# Fitting a nanobody to a STAS domain

The target, a STAS domain-containing protein: MPSIATMAETLCALPLDGEIVLDVSALAAPDLSVVQLIHSLRSEATAQGGDVRLSAPAGEALTALLHRGGFTDAMTPDDNAFWFHGVPLQ

The starting binder, a nanobody (VHH): QLQLVESGGGLVQPGGSLRLSCEASGSTSGIIAMAWYRQAPGKQRELVAWIFNNGLIIFADSVKGRFTISRDNAKNTVYLQMNSLRPEDTAIYYCAALETVDGIPYEHWGKGTPVTVSS

Folding the sequences together gives this model.
């Protein structure tokens, strides 16, 4: 598996300036590398003037992963809208 | 040394379907994701869909619910199933692959296959 930095650098070379939808439903066992990839995609798309959203709110496995990784500790409203489509945590 | 060859483009009526194929050959072990992009006359090339080795799929909002990307790893082939085609889907469709070799990223592009949706 290539490093997160390598994947982010590769993504910078590609056109991501449109309206983009992520489908995470096929991820049977997501890990922190997927979360970091999605973060890199959000960052690069925003830098190019695009927008990224999930096709559906994060499912149970991905939500638990975000929790374990500390991503929910100081979640901004923008992050909540992205991951959970605005549904408040707990 | 990685080569991408697209096929399946053509002329189709609105509402019709096409299936594009992109076969990767050569040194394919470093491929981490494959994609379809398209470019209509006078427009910038735009993303249609990506499929990553881990199963993540990325697609343009404009094709949501109409296009499906899939992969056959045994054949090193990625497919784009295009349903409910519209005149605005008319473009040259390009296959792309992201590869890493010794931690260095590379992007590869096919020559494109034209798709025309004619009313």
């Amino acid at each position: 598996m290539p490093s997160i930095a390598t994947m982010a650098e590769t993504l910078c070379a590609l056109p991501l300036d449109g309206e983009i939808v992520l489908d995470v439903s096929a991820l049977a066992a997501p890990d922190l590398s997927v979360v970091q990839l999605i973060h890199s995609l959000r960052s690069e798309a925003t830098a190019q003037g695009g927008d990224v959203r999930l096709s559906a709110p994060a499912g149970e496995a991905l939500t638990a992963l975000l929790h374990r990784g500390g991503f929910t500790d100081a979640m901004t409203p923008d992050d909540n809208a992205f991951w959970f489509h605005g549904v408040p945590l707990q | 040394q990685l080569q991408l060859v697209e096929s399946g483009g053509g002329l189709v009526q609105p509402g019709g379907s096409l299936r594009l194929s992109c076969e990767a050959s050569g040194s394919t072990s470093g491929i981490i994701a494959m994609a379809w992009y398209r470019q209509a006359p006078g427009k910038q090339r735009e993303l249609v869909a990506w499929i990553f080795n881990n199963g993540l799929i990325i697609f343009a909002d404009s094709v949501k619910g109409r296009f499906t990307i899939s992969r056959d790893n045994a054949k090193n082939t990625v497919y784009l199933q295009m349903n409910s085609l519209r005149p605005e889907d008319t473009a040259i469709y390009y296959c792309a692959a992201l590869e890493t070799v010794d931690g260095i990223p590379y992007e590869h592009w096919g020559k494109g296959t034209p798709v025309t949706v004619s009313s």

The site joins a hydrophobic surface, including the target's helical Met7, Leu11, Val34 and Leu37 and its loop residue Leu14, to a strand running from Glu19 to Asp23. The nanobody pairs backbones with that strand and sets CDR2 against the hydrophobic surface, while CDR3 lies near the target's N-terminus. Numbering is sequential along each chain and follows no antibody scheme.

Every structure and binding effect here is computed, not measured. Each step makes one or two replacements in the template, the best nanobody so far.

## CDR2 and CDR3 across the site

What does L56Y do, given that the binder's Leu56 rests on the target's Leu37? Computed binding goes down sharply, and the variant cannot be placed reliably. Tyrosine may be too bulky here, though there are no contacts to confirm it.

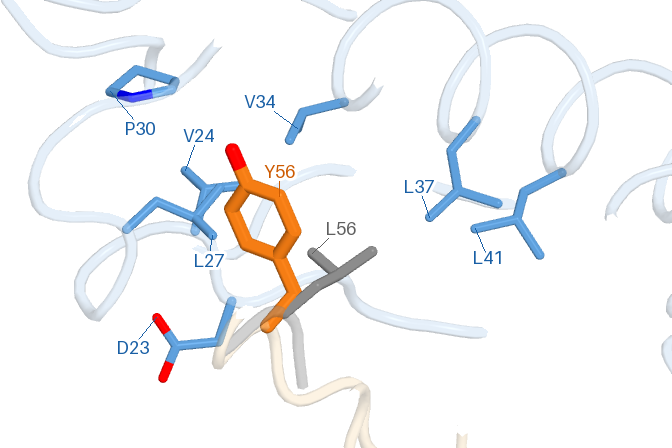
L56Y laid onto the template's pose near target Val24, Leu27 and Leu37, with the old side chain gray, the new one orange and target residues blue. Each close-up shows one of several predicted models, with close polar atoms joined by dashes; only those that persist from model to model count as bonds in the text.

In CDR3, Thr100 touches the target's Pro2 and Thr6, so what follows from T100N? Computed binding holds about level, and the template stays. Asparagine keeps only the Pro2 contact, suggesting that threonine's touch on Thr6 is worth little.

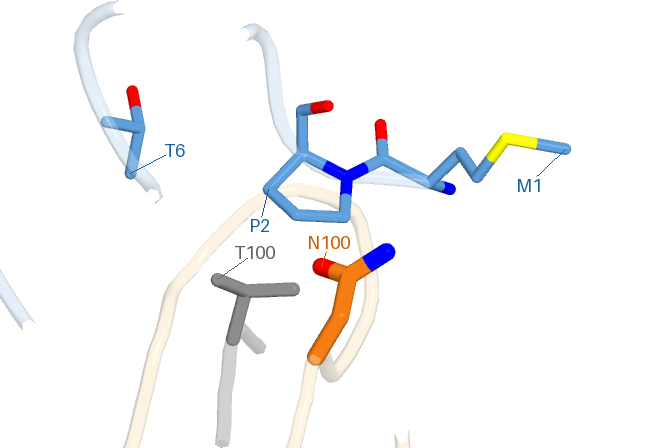
T100N beside target Met1, Pro2 and Thr6.

What about L56N+P105H, replacing the leucine on target Leu37 and a CDR3 proline on target Thr6, Glu9 and Thr10? Computed binding hardly moves, and neither is kept. The pose is different, however: Asn56 hydrogen-bonds to the backbone of target Leu11 and Leu14, and His105 meets target Ala5 and Glu9. This says little about either replacement in the original pose.

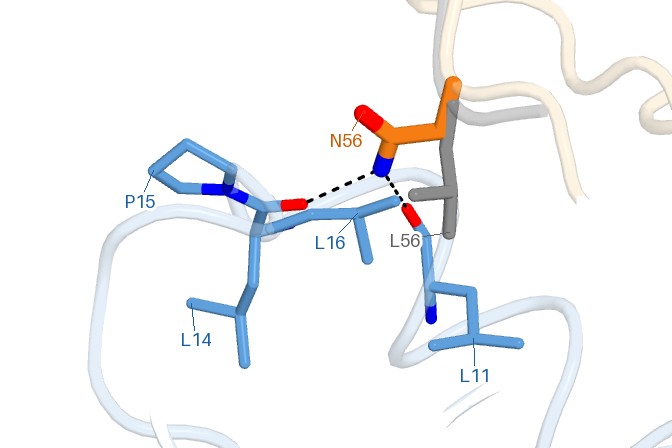
L56N near target Leu11, Leu14 and Leu16, with the old binder laid onto the new pose.

The binder's Phe59 lies against target Val21 and shares a backbone hydrogen bond with it; how does F59I fare? Computed binding is much the same, so phenylalanine stays. Isoleucine preserves both interactions, which suggests that the ring is dispensable.

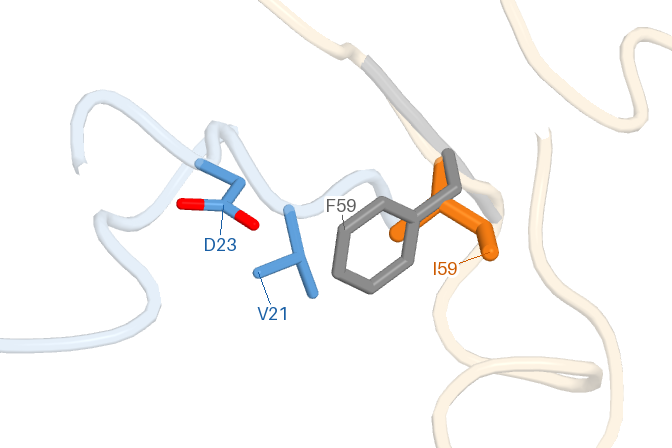
F59I beside target Val21 and Asp23.

Asn54 in CDR2 only grazes the target's Met1, Leu27, Val34 and Leu37. What happens with N54F? Computed binding goes up, and this becomes the template. Phe54 settles against target Met7, Val34 and Leu37, a nonpolar patch that probably suits a ring better than an amide.

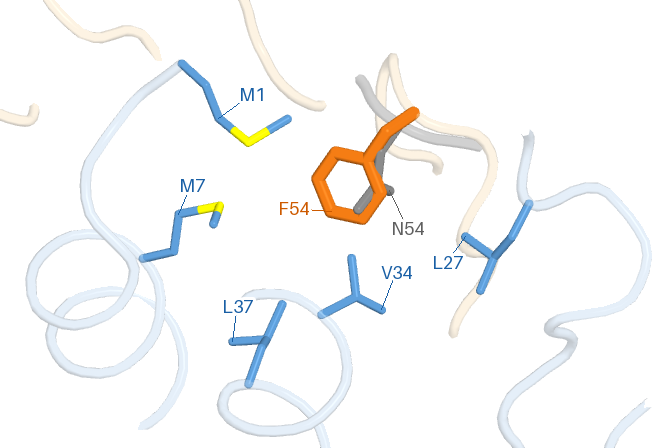
N54F among target Met7, Leu27, Val34 and Leu37.

What comes of I57L+T100D, where Ile57 pairs with target Asp23 and Thr100 now touches just target Pro2? Up goes computed binding, and both join the template. Leu57 keeps the backbone bond and packing with Asp23, while Asp100 adds contact with target Met1 and a hydrogen bond to its backbone. That bond may help, but neither replacement is tested alone.

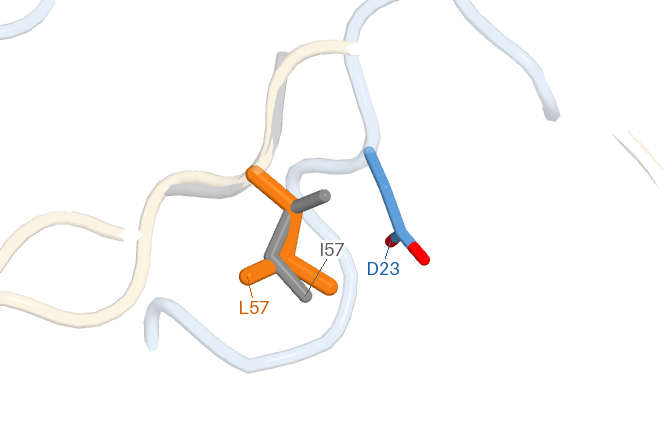
I57L beside target Asp23.

## Around the target's Met7

The binder's Pro105 now lies on target Pro2, Thr6 and Thr10, so what does P105L bring? Computed binding is essentially unchanged, and proline stays. Leucine trades Thr10 for target Met7, while the binder's Asp100 lets go of target Met1; gains and losses may cancel.

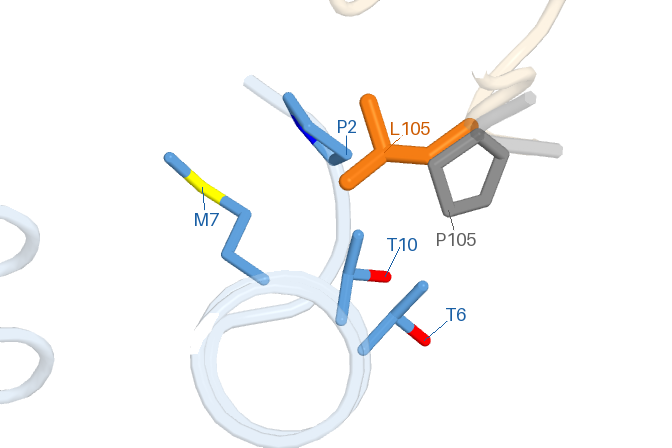
P105L near target Pro2, Thr6, Met7 and Thr10.

And I32T+P105L, which also replaces a CDR1 isoleucine touching target Pro2 and Met7? Computed binding stays about level, and the pair is set aside. Thr32 loses Met7 while Leu105 reaches it, so one may cover for the other.

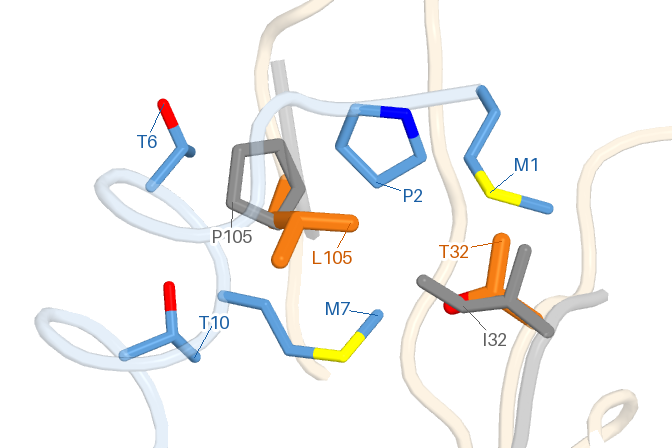
I32T+P105L near target Pro2, Thr6 and Met7.

With the binder's Phe54 resting on target Val34 in this template, what does F54N do? Computed binding goes down, so phenylalanine remains. Asparagine touches target Leu27 and makes a backbone hydrogen bond with target Ala28, but these apparently cannot replace the ring's hydrophobic packing.

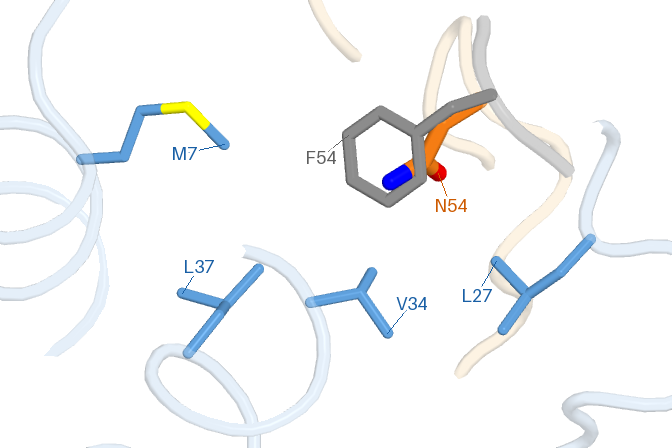
F54N among target Met7, Leu27, Val34 and Leu37.

## Between the target's strand and helices

The binder's Leu56 now only brushes target Leu22, Asp23, Val24, Leu27 and Leu37. What would you expect of L56F? Computed binding falls steeply, and leucine stays. Yet the ring packs against target Leu22, Val24, Leu37, Ile38 and Leu41. These contacts do not explain the loss, although the tyrosine result also suggests that rings fit poorly here.

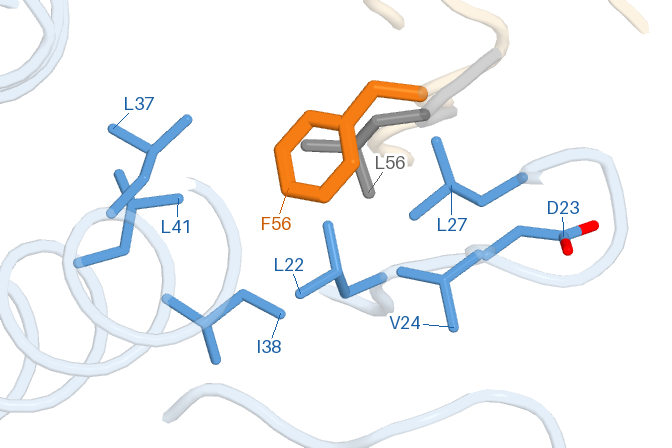
L56F among target Leu22, Val24, Leu37, Ile38 and Leu41.

How about I32L+G103L, changing the isoleucine on target Pro2 and Met7 and a CDR3 glycine that skims target Met1, Pro2 and Thr6? There is no real change in computed binding, and the template stands. Leu32 keeps Met7, and Leu103 scarcely reaches the target, so probably little new surface is buried.

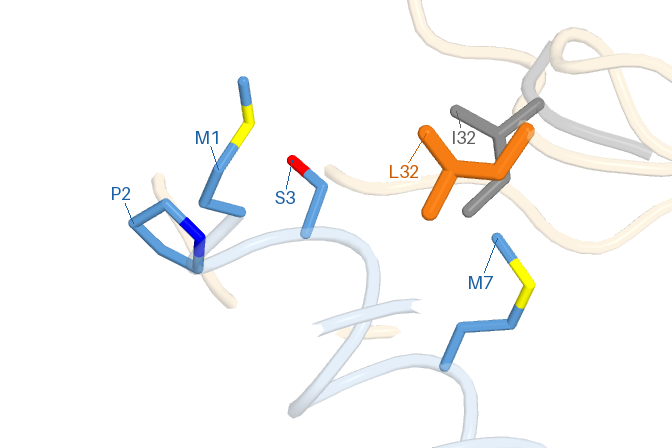
I32L near target Pro2 and Met7.

What if L56W+G103P replaces that same leucine and glycine, both in only light contact? Computed binding goes down, and neither is carried forward. Trp56 spreads over target residues including Leu11, Leu22, Val34 and Leu37, while Pro103 makes no lasting contact. The binder's Trp50 loses Leu11 and its Phe54 loses Val34, so the indole may displace its neighbours, though proline could share the blame.

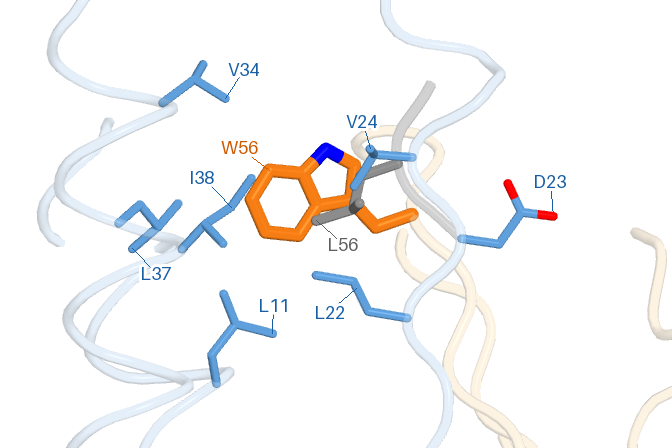
L56W among target Leu11, Leu22, Val34 and Leu37.

Where does L56G+L57R lead, replacing the loosely held Leu56 and its neighbour, which pairs with target Asp23? Computed binding drops far below the template's, and no dependable pose emerges. Glycine may loosen the approach to the paired strand, or arginine may bring unwelcome charge; the two cannot be separated.

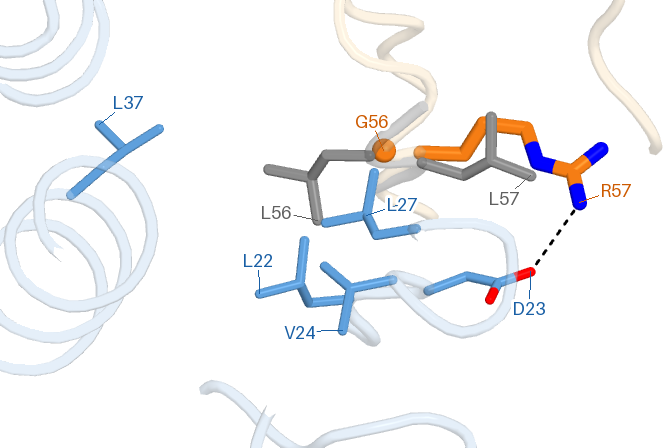
L56G+L57R near target Leu22, Asp23, Val24 and Leu37.

Phe52 in CDR2 sits on the target's Leu11, so what about F52R? Computed binding goes down heavily, with no trustworthy pose, and the template stays. A likely reason is the cost of burying a charge against a hydrophobic helix face.

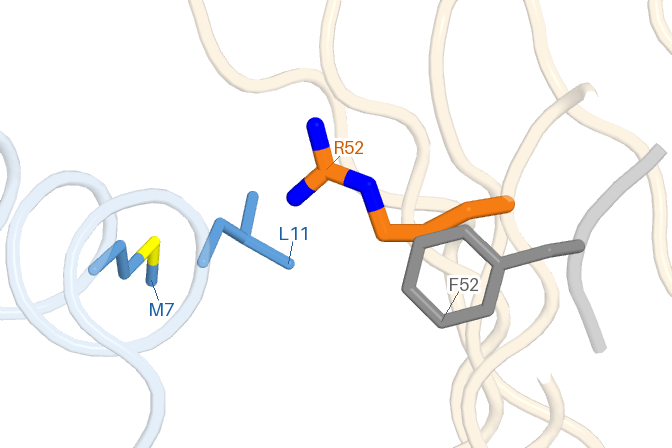
F52R beside target Met7 and Leu11.

## From the target's N-terminus to its strand

Glu107 in CDR3 hardly reaches the target's Leu14. What does E107L do? Computed binding rises, and Leu107 enters the template. It packs against Leu14, plausibly because a nonpolar side chain can cover that leucine without stripping water from a carboxylate.

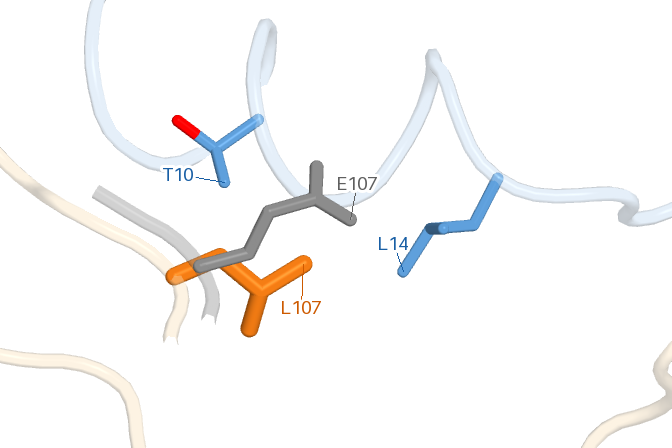
E107L beside target Thr10 and Leu14.

The binder's Phe59 now holds target Val21 through the backbone alone; how does F59M compare? Computed binding stays about where it was, and the template is unchanged. Methionine keeps the hydrogen bond, as isoleucine did, so the backbone seems to be what matters.

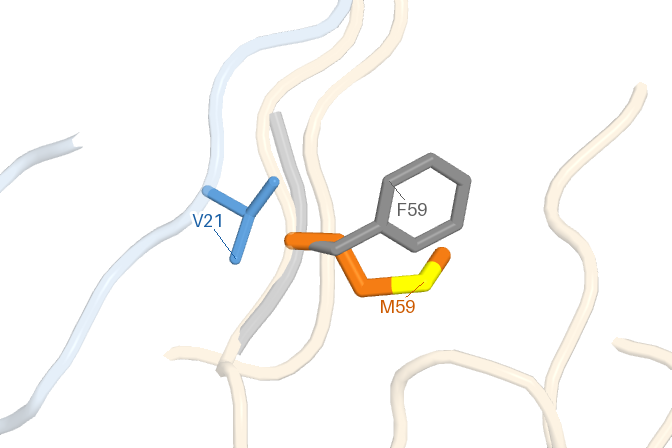
F59M beside target Val21.

What follows from L57F+D100Y, where Leu57 pairs with target Asp23 and Asp100 holds target Met1 and Pro2? Computed binding goes up, and both are kept. Phe57 retains the backbone bond but not the packing. Tyr100 lies on target Pro2 and Met7 and hydrogen-bonds to target Thr6 and the Met7 backbone. The binder's Ile32, Phe52 and Phe54 also close around Met7, which may explain the gain, though the credit belongs to the pair.

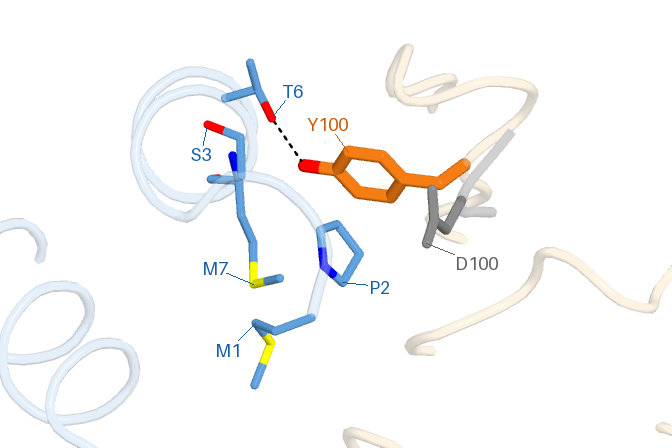
D100Y near target Met1, Pro2, Thr6 and Met7.

With Phe54 on target Met7 and Val34, and Leu107 on target Thr10 and Leu14, what does F54H+L107R do? Computed binding goes down a long way, and the template stands. His54 keeps only Val34, and Arg107 moves to target Ala13. Both polar replacements give up hydrophobic contacts, so either or both could be responsible.

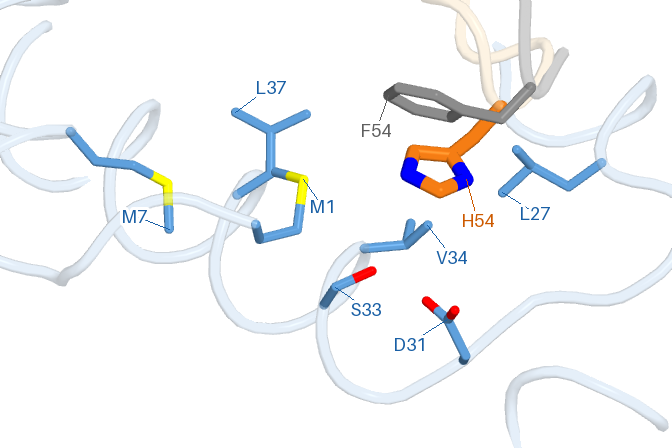
F54H among target Met7, Val34 and Leu37.

And F52V+G55W, replacing the ring on target Met7 and Leu11 and a CDR2 glycine that grazes target Asp23, Ala26 and Leu27? Computed binding declines, so neither is kept. The pose shifts, and Trp55 meets target Met7, Leu22, Leu27, Leu37 and Ile38 and pairs backbones with Asp23, while Val52 makes only faint contact. The new packing perhaps cannot repay the lost ring and the shift.

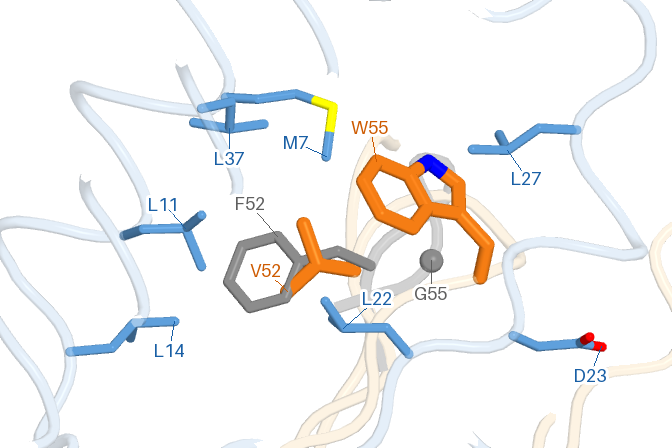
F52V+G55W near target Met7, Leu11, Leu22 and Leu37, with the old binder laid onto the new pose.

## The whole interface

The best design in the series carries N54F+I57F+T100Y+E107L. Its computed binding is far above the start's, and its interface is modelled with confidence.

Its sequence: QLQLVESGGGLVQPGGSLRLSCEASGSTSGIIAMAWYRQAPGKQRELVAWIFNFGLFIFADSVKGRFTISRDNAKNTVYLQMNSLRPEDTAIYYCAALEYVDGIPYLHWGKGTPVTVSS

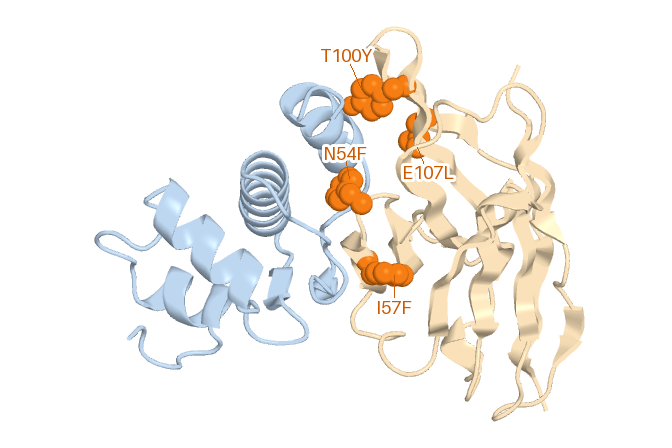
The whole final complex, with the target pale blue, the binder pale orange and side chains that differ from the start as orange spheres.

The predictions favor a binder that pairs with the target's strand and covers the hydrophobic surface beside it. Binder positions 57, 59 and 61 make backbone bonds to target Asp23, Val21 and Glu19, and the binder's Asp61 adds a salt bridge to target Arg53. Positions 57 and 59 each accept several hydrophobic side chains.

Around the target's Met7, the predictions favor aromatic residues at binder positions 52, 54 and 100, with tyrosine at 100 also supplying hydrogen bonds, although it is tested only alongside Phe57. The target's Leu11 is covered by the binder's Trp50 and Phe52, and its Leu14 by the binder's Leu107, Tyr37 and Trp109. The clearest single lessons are phenylalanine at 54 and leucine at 107.

The predictions argue against arginine at 52, polar side chains at 54, charge at 107 and aromatic rings at 56, where leucine outperforms even rings that touch more of the target.